# Shaping a nanobody against an endonuclease helix

The surface this nanobody covers is mostly the C-terminal helix of an endonuclease from a candidate division SR1 bacterium, along with a neighbouring strand and the end of the chain. Every structure and outcome here is a model's prediction, plausible but untested by experiment.

Target sequence: MKETLPFIEYNTSNKDYARYNRKNPTPAELKLWKEVLNKDQLGYRFLRQKLLSGFIADFYCSKLLLVIEVDGEIHNEQKEYDEERSKVLNDLGIFVMRFSNEQVLNDIDGVREEIKKQIFERSFVLGFR

Starting nanobody: QVQLVESGGGLVQAGGSLRLSCAASGITFDDFIMAWYRQDPGKQRALVARIASSGLSAYDDSVKGRFTISRDNAKNTVHLQMNSLKPEDTAVYYCNAVDWPTEEQYWGQGTQVTVSS

Predicted structure:
Amino acid sequence: MKETLPFIEYNTSNKDYARYNRKNPTPAELKLWKEVLNKDQLGYRFLRQKLLSGFIADFYCSKLLLVIEVDGEIHNEQKEYDEERSKVLNDLGIFVMRFSNEQVLNDIDGVREEIKKQIFERSFVLGFR
Amino acid sequence: QVQLVESGGGLVQAGGSLRLSCAASGITFDDFIMAWYRQDPGKQRALVARIASSGLSAYDDSVKGRFTISRDNAKNTVHLQMNSLKPEDTAVYYCNAVDWPTEEQYWGQGTQVTVSS
């Protein structure tokens, strides 16, 4: 019985509604999208704001089973939710990369290189290279 | 200089198990995709399993459900747990490493696995 109630309330109501109603991404999300991920710049198609098992992923590549998240600082009250989200996605074989807003805004080249490494490893192991 | 050293091969009866190990030295292990290949007499080496630094792994269909690849990045080792062995698994097994970003490949010298009926 554990975890049923928090998942249902958090996943289906306020967070999804708030993200659906936003007209613009955060500055860091926009920068990562434009400079690294959109238009298949790294050779793979990423989708924004993809629903995966009740969670919304900032960026998702289905061919690689790869989620990329741009998060602000983790707050204690949301830590349990984020841990459950990562566990559910990992159980589905989805790997989650997380970057802080500061990494994206202040070190986009480093972020790009980390993403390229993960793309190489996953594409190679999955047999696309 | 990269060196890969396999161990754990030997003779086993069909239905038995073996655990192969590969120790890597001379590199930053986390930058490598590790794999096991095997070579039947008179044939080319064939992929058995591979594993990324993150733990993502893939297997040849002939060994799925029987073999498990794993890696220990702290000890610079990769392992192949081989269960429910069959005579057709008899081969020389080779450890392989592929570097990021150069994509250079490195090979061990191989370890013999023989499965008797």
């Amino acid at each position: 019985m554990k975890e049923t109630l928090p998942f249902i309330e958090y996943n289906t109501s306020n967070k999804d509604y708030a993200r659906y109603n936003r007209k613009n991404p955060t500055p860091a999300e926009l920068k990562l999208w434009k400079e690294v991920l959109n238009k298949d710049q790294l050779g793979y198609r990423f989708l924004r704001q993809k629903l995966l098992s009740g969670f919304i992923a900032d960026f998702y590549c289905s061919k690689l089973l790869l989620v990329i998240e741009v998060d602000g600082e983790i707050h204690n009250e949301q830590k349990e939710y984020d841990e459950e989200r990562s566990k559910v996605l990992n159980d589905l074989g989805i790997f989650v990369m997380r970057f802080s807003n500061e990494q994206v805004l202040n070190d986009i080249d480093g972020v790009r290189e980390e993403i390229k490494k993960q793309i190489f490893e996953r594409s190679f192991v999955l047999g696309f290279r | 200089q990269v060196q890969l050293v396999e161990s754990g091969g030997g003779l086993v009866q069909a239905g038995g198990s073996l655990r192969l190990s590969c120790a890597a030295s001379g590199i930053t292990f986390d930058d490598f995709i590790m794999a096991w290949y095997r070579q039947d007499p008179g044939k080319q080496r064939a992929l058995v399993a591979r594993i990324a630094s993150s733990g993502l792994s893939a297997y040849d269909d002939s060994v799925k459900g029987r073999f498990t690849i794993s890696r220990d990045n702290a000890k610079n080792t990769v392992h192949l747990q081989m269960n429910s062995l069959k005579p057709e698994d008899t081969a020389v097994y080779y450890c392989n490493a592929v570097d990021w970003p150069t994509e250079e490949q490195y090979w061990g010298q191989g370890t013999q696995v023989t499965v008797s009926s």

Numbering runs sequentially along each chain and follows no antibody scheme. On the target, the helix presents charged K116, K117, E121 and R122 beside hydrophobic F120, F124, V125 and L126. F95 lies on the strand and R129 in the tail.

Each step makes substitutions in the nanobody's binding loops (CDRs) and is compared with the template, the best design so far. The template changes only where stated.

## Step 1

Q: What does A52->S/S57->F do in CDR2?

A: Predicted binding is weaker. In the template, A52 rests against the target's E121, while S57 only grazes V125. The variant adds a hydroxyl at the first site and a large ring at the second. It has no reliable placement on the target, so the cause is unclear.

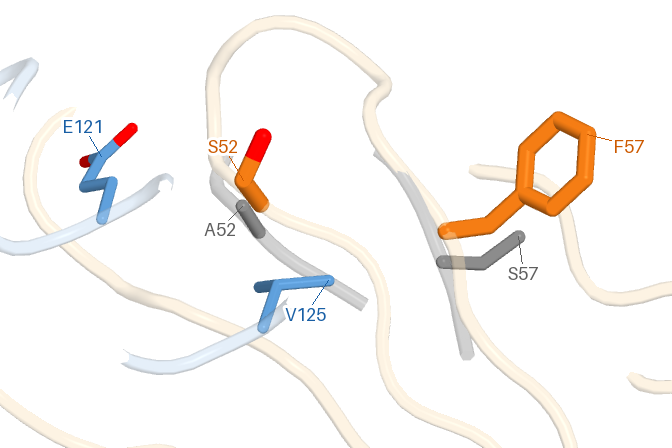
A52->S/S57->F near E121 and V125, with old side chains in gray, new ones in orange and target residues in blue. Throughout, dashed lines are the polar contacts of just the one model drawn; the text follows the consensus of the predictions, so the two can differ.

## Step 2

Q: How does I51->V/A52->Y, also in CDR2, fare?

A: The predicted effect is strongly negative, and the model cannot settle on a binding arrangement. I51 merely brushes the target's V125, and valine shortens it only a little. Tyrosine may crowd E121 where the small A52 fits, though the substitutions are not tested separately.

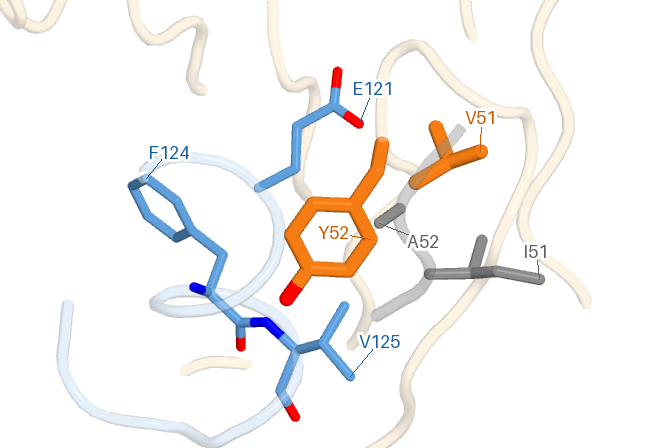
I51->V/A52->Y with the target's E121, F124 and V125.

## Step 3

Q: What follows from I51->Y/S57->V?

A: Predicted binding is much weaker, with no trustworthy structure for the complex. Both original residues have only glancing contact with the target's V125, which explains little. Position 51 usually faces into a nanobody's fold, so tyrosine might disturb the support for CDR2.

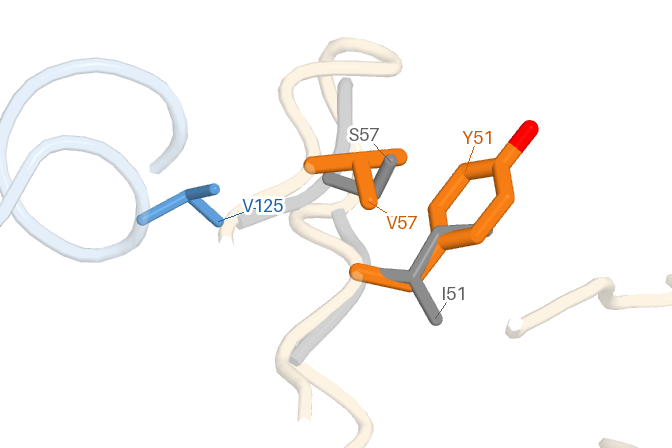
I51->Y/S57->V overlaid on the template's pose, beside the target's V125.

## Step 4

Q: And L56->V/S57->T, further along CDR2?

A: This pair has a large negative predicted effect. L56 nestles against the target's R122, V125 and L126, and the shorter valine may not reach across that patch. Threonine also adds a branch at marginal position 57. The variant's placement is too uncertain to separate these effects.

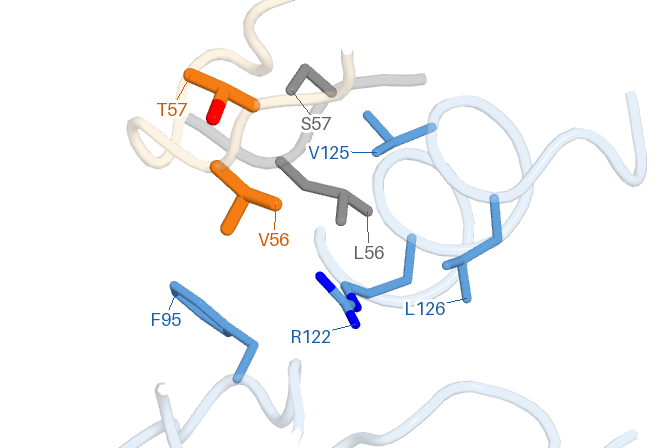
L56->V/S57->T with the target's F95, R122, V125 and L126.

## Step 5

Q: What happens with S53->T/V98->I, in CDR2 and CDR3?

A: The model predicts weaker binding and finds no dependable pose. In the template, S53 hydrogen-bonds to the target's E121, and V98 lies against F124. Each substitution keeps the chemical character but adds a carbon, suggesting that at least one site has little spare room.

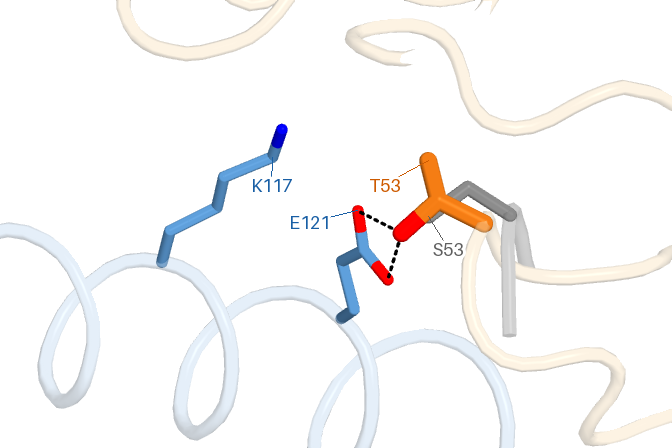
S53->T near the target's K117 and E121.

## Step 6

Q: What is the effect of S54->T/A58->S in CDR2?

A: The predicted effect is positive, and this variant becomes the template. T54 leans on the target's F95, as serine does. S58 keeps alanine's contact with V125 and adds a hydrogen bond to that residue's backbone. That bond is a plausible source of the gain, but threonine's extra methyl could also contribute.

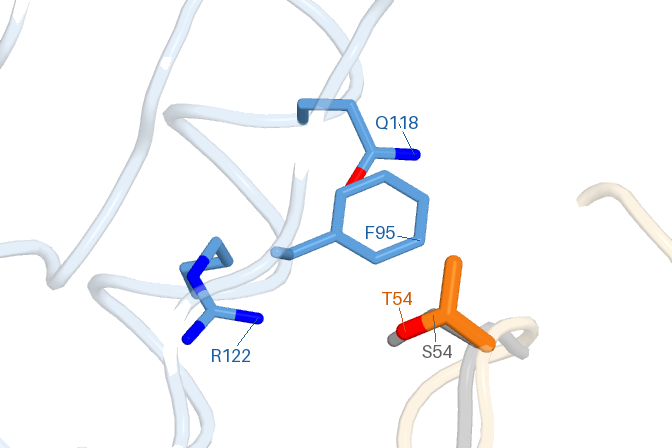
S54->T with the target's F95, Q118 and R122.

## Step 7

Q: How does the design respond to S58->R/W100->N?

A: Predicted binding becomes much weaker, and no convincing complex emerges. Arginine replaces the small hydroxyl group that bonds to the target's V125 backbone. In CDR3, the small, polar asparagine replaces a broad ring that covers K116, K117 and F120. Either loss could matter.

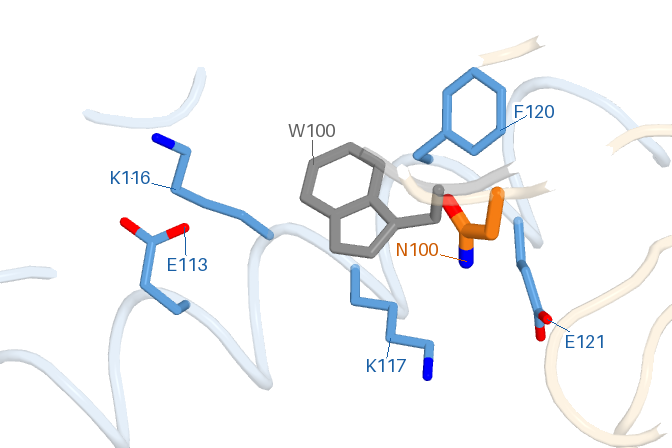
W100->N with the target's E113, K116, K117, F120 and E121.

## Step 8

Q: What comes of I51->V/E103->L, in CDR2 and CDR3?

A: The predicted effect is negative. V51 still skims the target's V125. L103 keeps the contact with F120 but, being uncharged, loses the salt bridge to R129, the likeliest cost. Since a pose survives with V51 here, tyrosine looks the more probable problem in step 2.

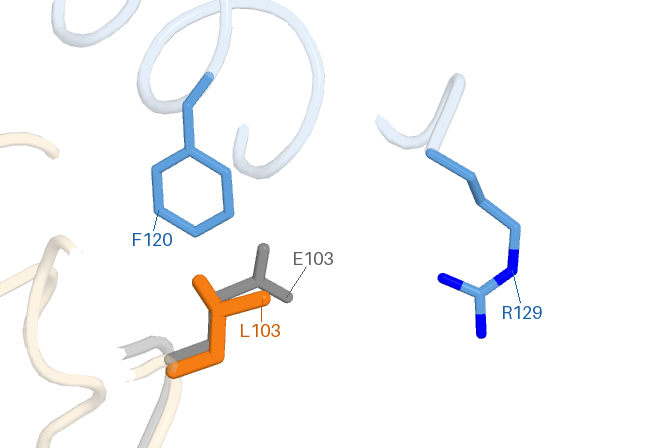
E103->L beside the target's F120 and R129.

## Step 9

Q: Where does D30->Y/E103->M, in CDR1 and CDR3, lead?

A: It leads to weaker predicted binding. The backbone of D30 hydrogen-bonds to the target's K117, whereas Y30 only brushes K117 and E121. M103 touches F124 as well as F120 but gives up the R129 salt bridge. The added hydrophobic contact apparently does not repay the polar losses.

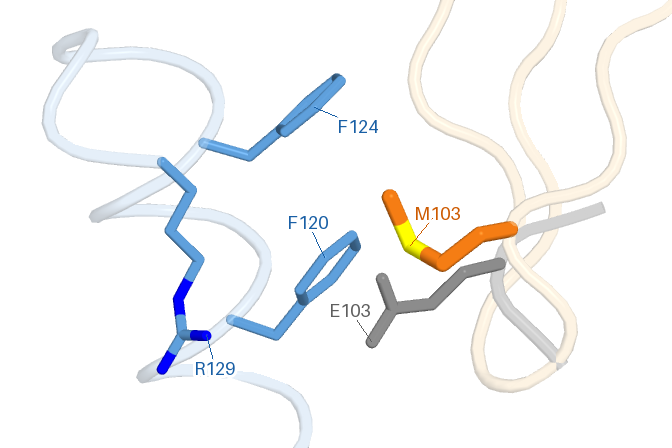
E103->M with the target's F120, F124 and R129.

## Step 10

Q: What does S57->V/W100->I do?

A: Predicted binding is essentially unchanged, so the template stays. V57 remains at the fringe of the target's V125. I100 keeps K117 and F120 and trades K116 for E121, while the nanobody's D30 and D31 lose their hydrogen bond and salt bridge to K117.

The contacts do not explain why those losses cost so little. Still, an aliphatic residue seems workable at 100, and the tolerance of V57 points toward Y51 as the trouble in step 3.

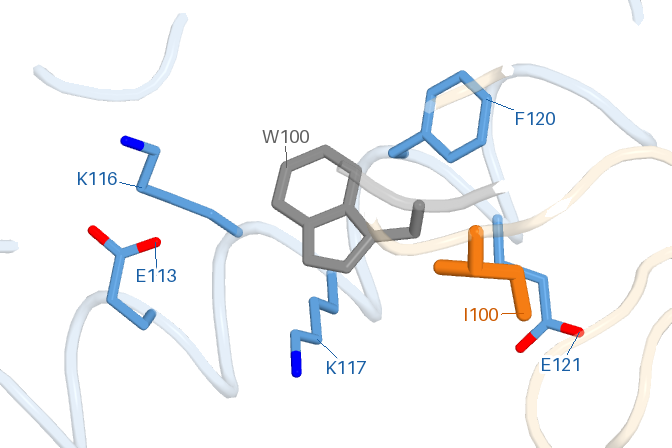
W100->I with the target's E113, K116, K117, F120 and E121.

## Step 11

Q: How does D31->Y/S57->G, in CDR1 and CDR2, turn out?

A: The predicted effect is strongly negative, leaving the nanobody's position uncertain. Tyrosine cannot make D31's salt bridge to the target's K117, and glycine may loosen CDR2 near V125. That bridge also vanishes in step 10 without a net penalty, so its loss alone may not be the explanation.

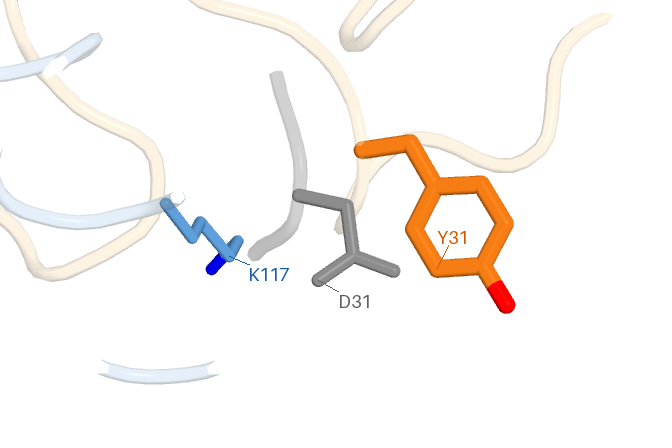
D31->Y beside the target's K117.

## Step 12

Q: What about S53->N/V98->T?

A: Much weaker binding is predicted, with no credible pose. In the template, S53 bonds to the target's E121 through both backbone and side chain, a geometry the longer asparagine may not match. Threonine has valine's shape but brings a hydroxyl to where V98 meets the rings of F120 and F124. Either could be responsible.

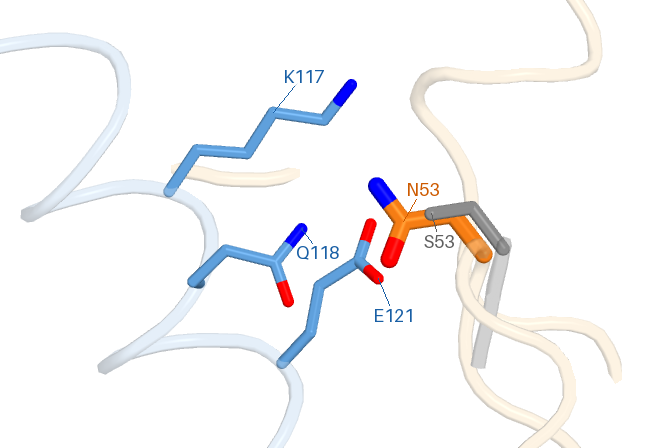
S53->N overlaid on the template's pose, with the target's K117, Q118 and E121.

## Step 13

Q: What results from S57->I/S58->W in CDR2?

A: Predicted binding weakens sharply, and the model is unsure how the partners meet. Isoleucine enlarges a residue that scarcely reaches the target's V125. Tryptophan removes the hydroxyl that bonds to V125's backbone and may be too bulky for the site, though its share is not isolated.

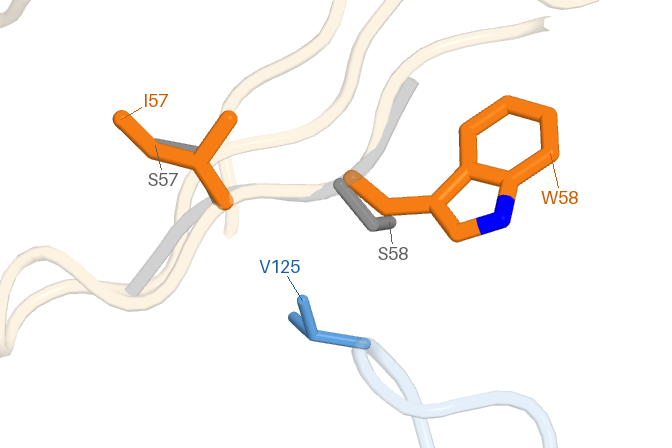
S57->I/S58->W beside the target's V125.

## Step 14

Q: What does D30->T/F32->H do in CDR1?

A: Predicted binding is stronger, and both substitutions enter the template. T30 preserves the backbone hydrogen bond to the target's K117. F32 has no consistent target contact, and H32 just grazes E121. Such small differences do not explain the gain, which might come from the loop's shape or its reduced negative charge.

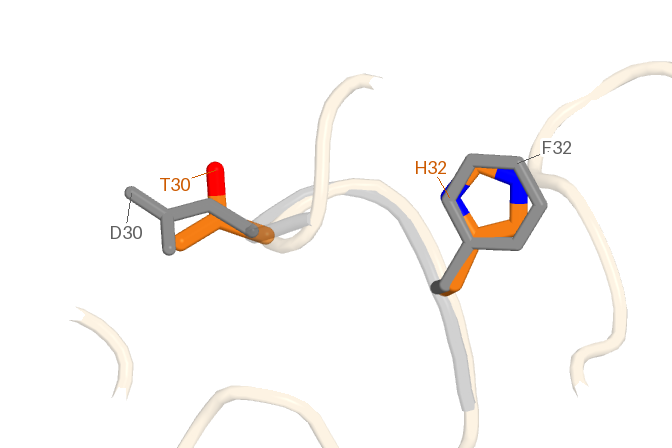
D30->T/F32->H, with no target residue close enough to be drawn.

## Step 15

Q: How does H32->K/S58->E compare?

A: Its predicted effect is large and negative, and the complex has no well-supported arrangement. Lysine replaces a light contact with the target's E121, and any charge attraction fails to rescue the pair. Glutamate, unlike serine, cannot normally donate a hydrogen bond to the V125 backbone, which may account for the drop.

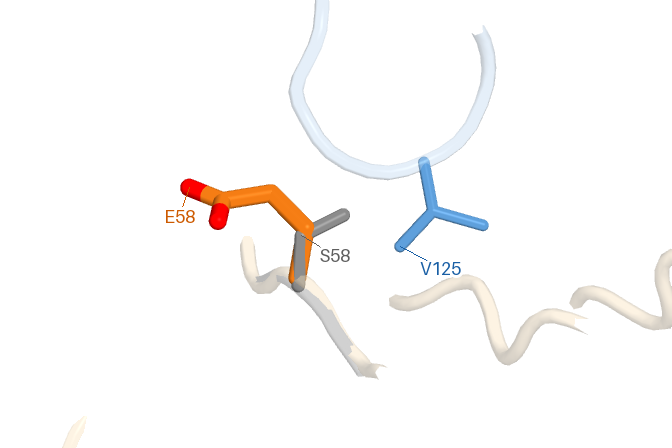
S58->E overlaid on the template's pose, beside the target's V125.

## Step 16

Q: What happens with S57->L/E103->L?

A: Predicted binding is far weaker. L57 still hardly meets the target's V125, although the nanobody's I33 gains contact with it. L103 stays against F120 but lacks the R129 salt bridge, as in step 8. The penalty is larger here, perhaps reflecting L57 or the different template, but the contacts do not show why.

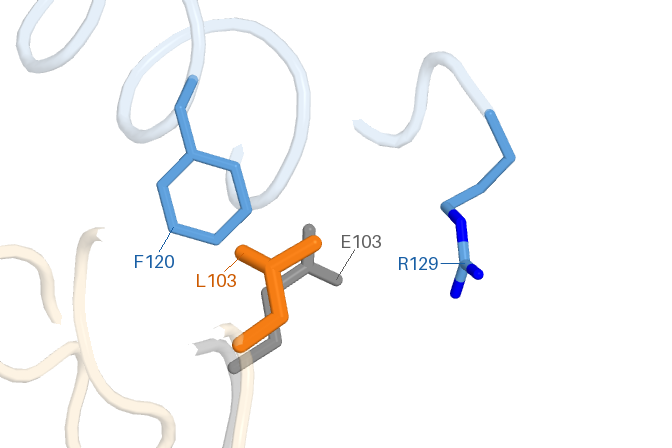
E103->L with the target's F120 and R129.

## The resulting design

The best design comes from step 14 and carries D30->T/F32->H/S54->T/A58->S. Its predicted binding is much stronger than that of the starting nanobody, although confidence in the modelled interface is only moderate.

Final nanobody: QVQLVESGGGLVQAGGSLRLSCAASGITFTDHIMAWYRQDPGKQRALVARIASTGLSSYDDSVKGRFTISRDNAKNTVHLQMNSLKPEDTAVYYCNAVDWPTEEQYWGQGTQVTVSS

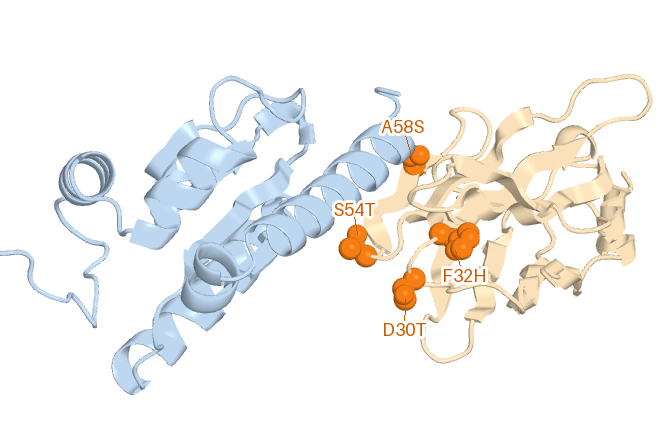
The whole final complex, with the target in pale blue, the nanobody in pale orange and side chains that differ from the start as orange spheres.

## What this target wants

The predictions favor nonpolar cover along the target's helix. The nanobody's I33 meets F120, E121 and F124, V98 meets F124, and L56 spans R122, V125 and L126. R50, never varied, lies against F124 and V125. Position 100 appears to need a hydrophobic side chain over K117 and F120, either tryptophan or, in one pairing, isoleucine.

In CDR2 they favor small residues: A52 against the target's E121, S53 bonding to E121, T54 on F95 and S58 bonding to the V125 backbone. Acidic residues suit the flanking positive charges, with D31 facing K117 and E103 facing R129. T30, whose backbone also bonds to K117, is favored together with H32.

Since substitutions always come in pairs, the cautions are inferences. The predictions argue against removing the charge at 103, placing bulky or charged residues at 58, putting tyrosine at 31, 51 or 52, and shortening L56. Even conservative changes at 52, 53 and 98 look risky, and no variant that alters the peripheral S57 improves predicted binding.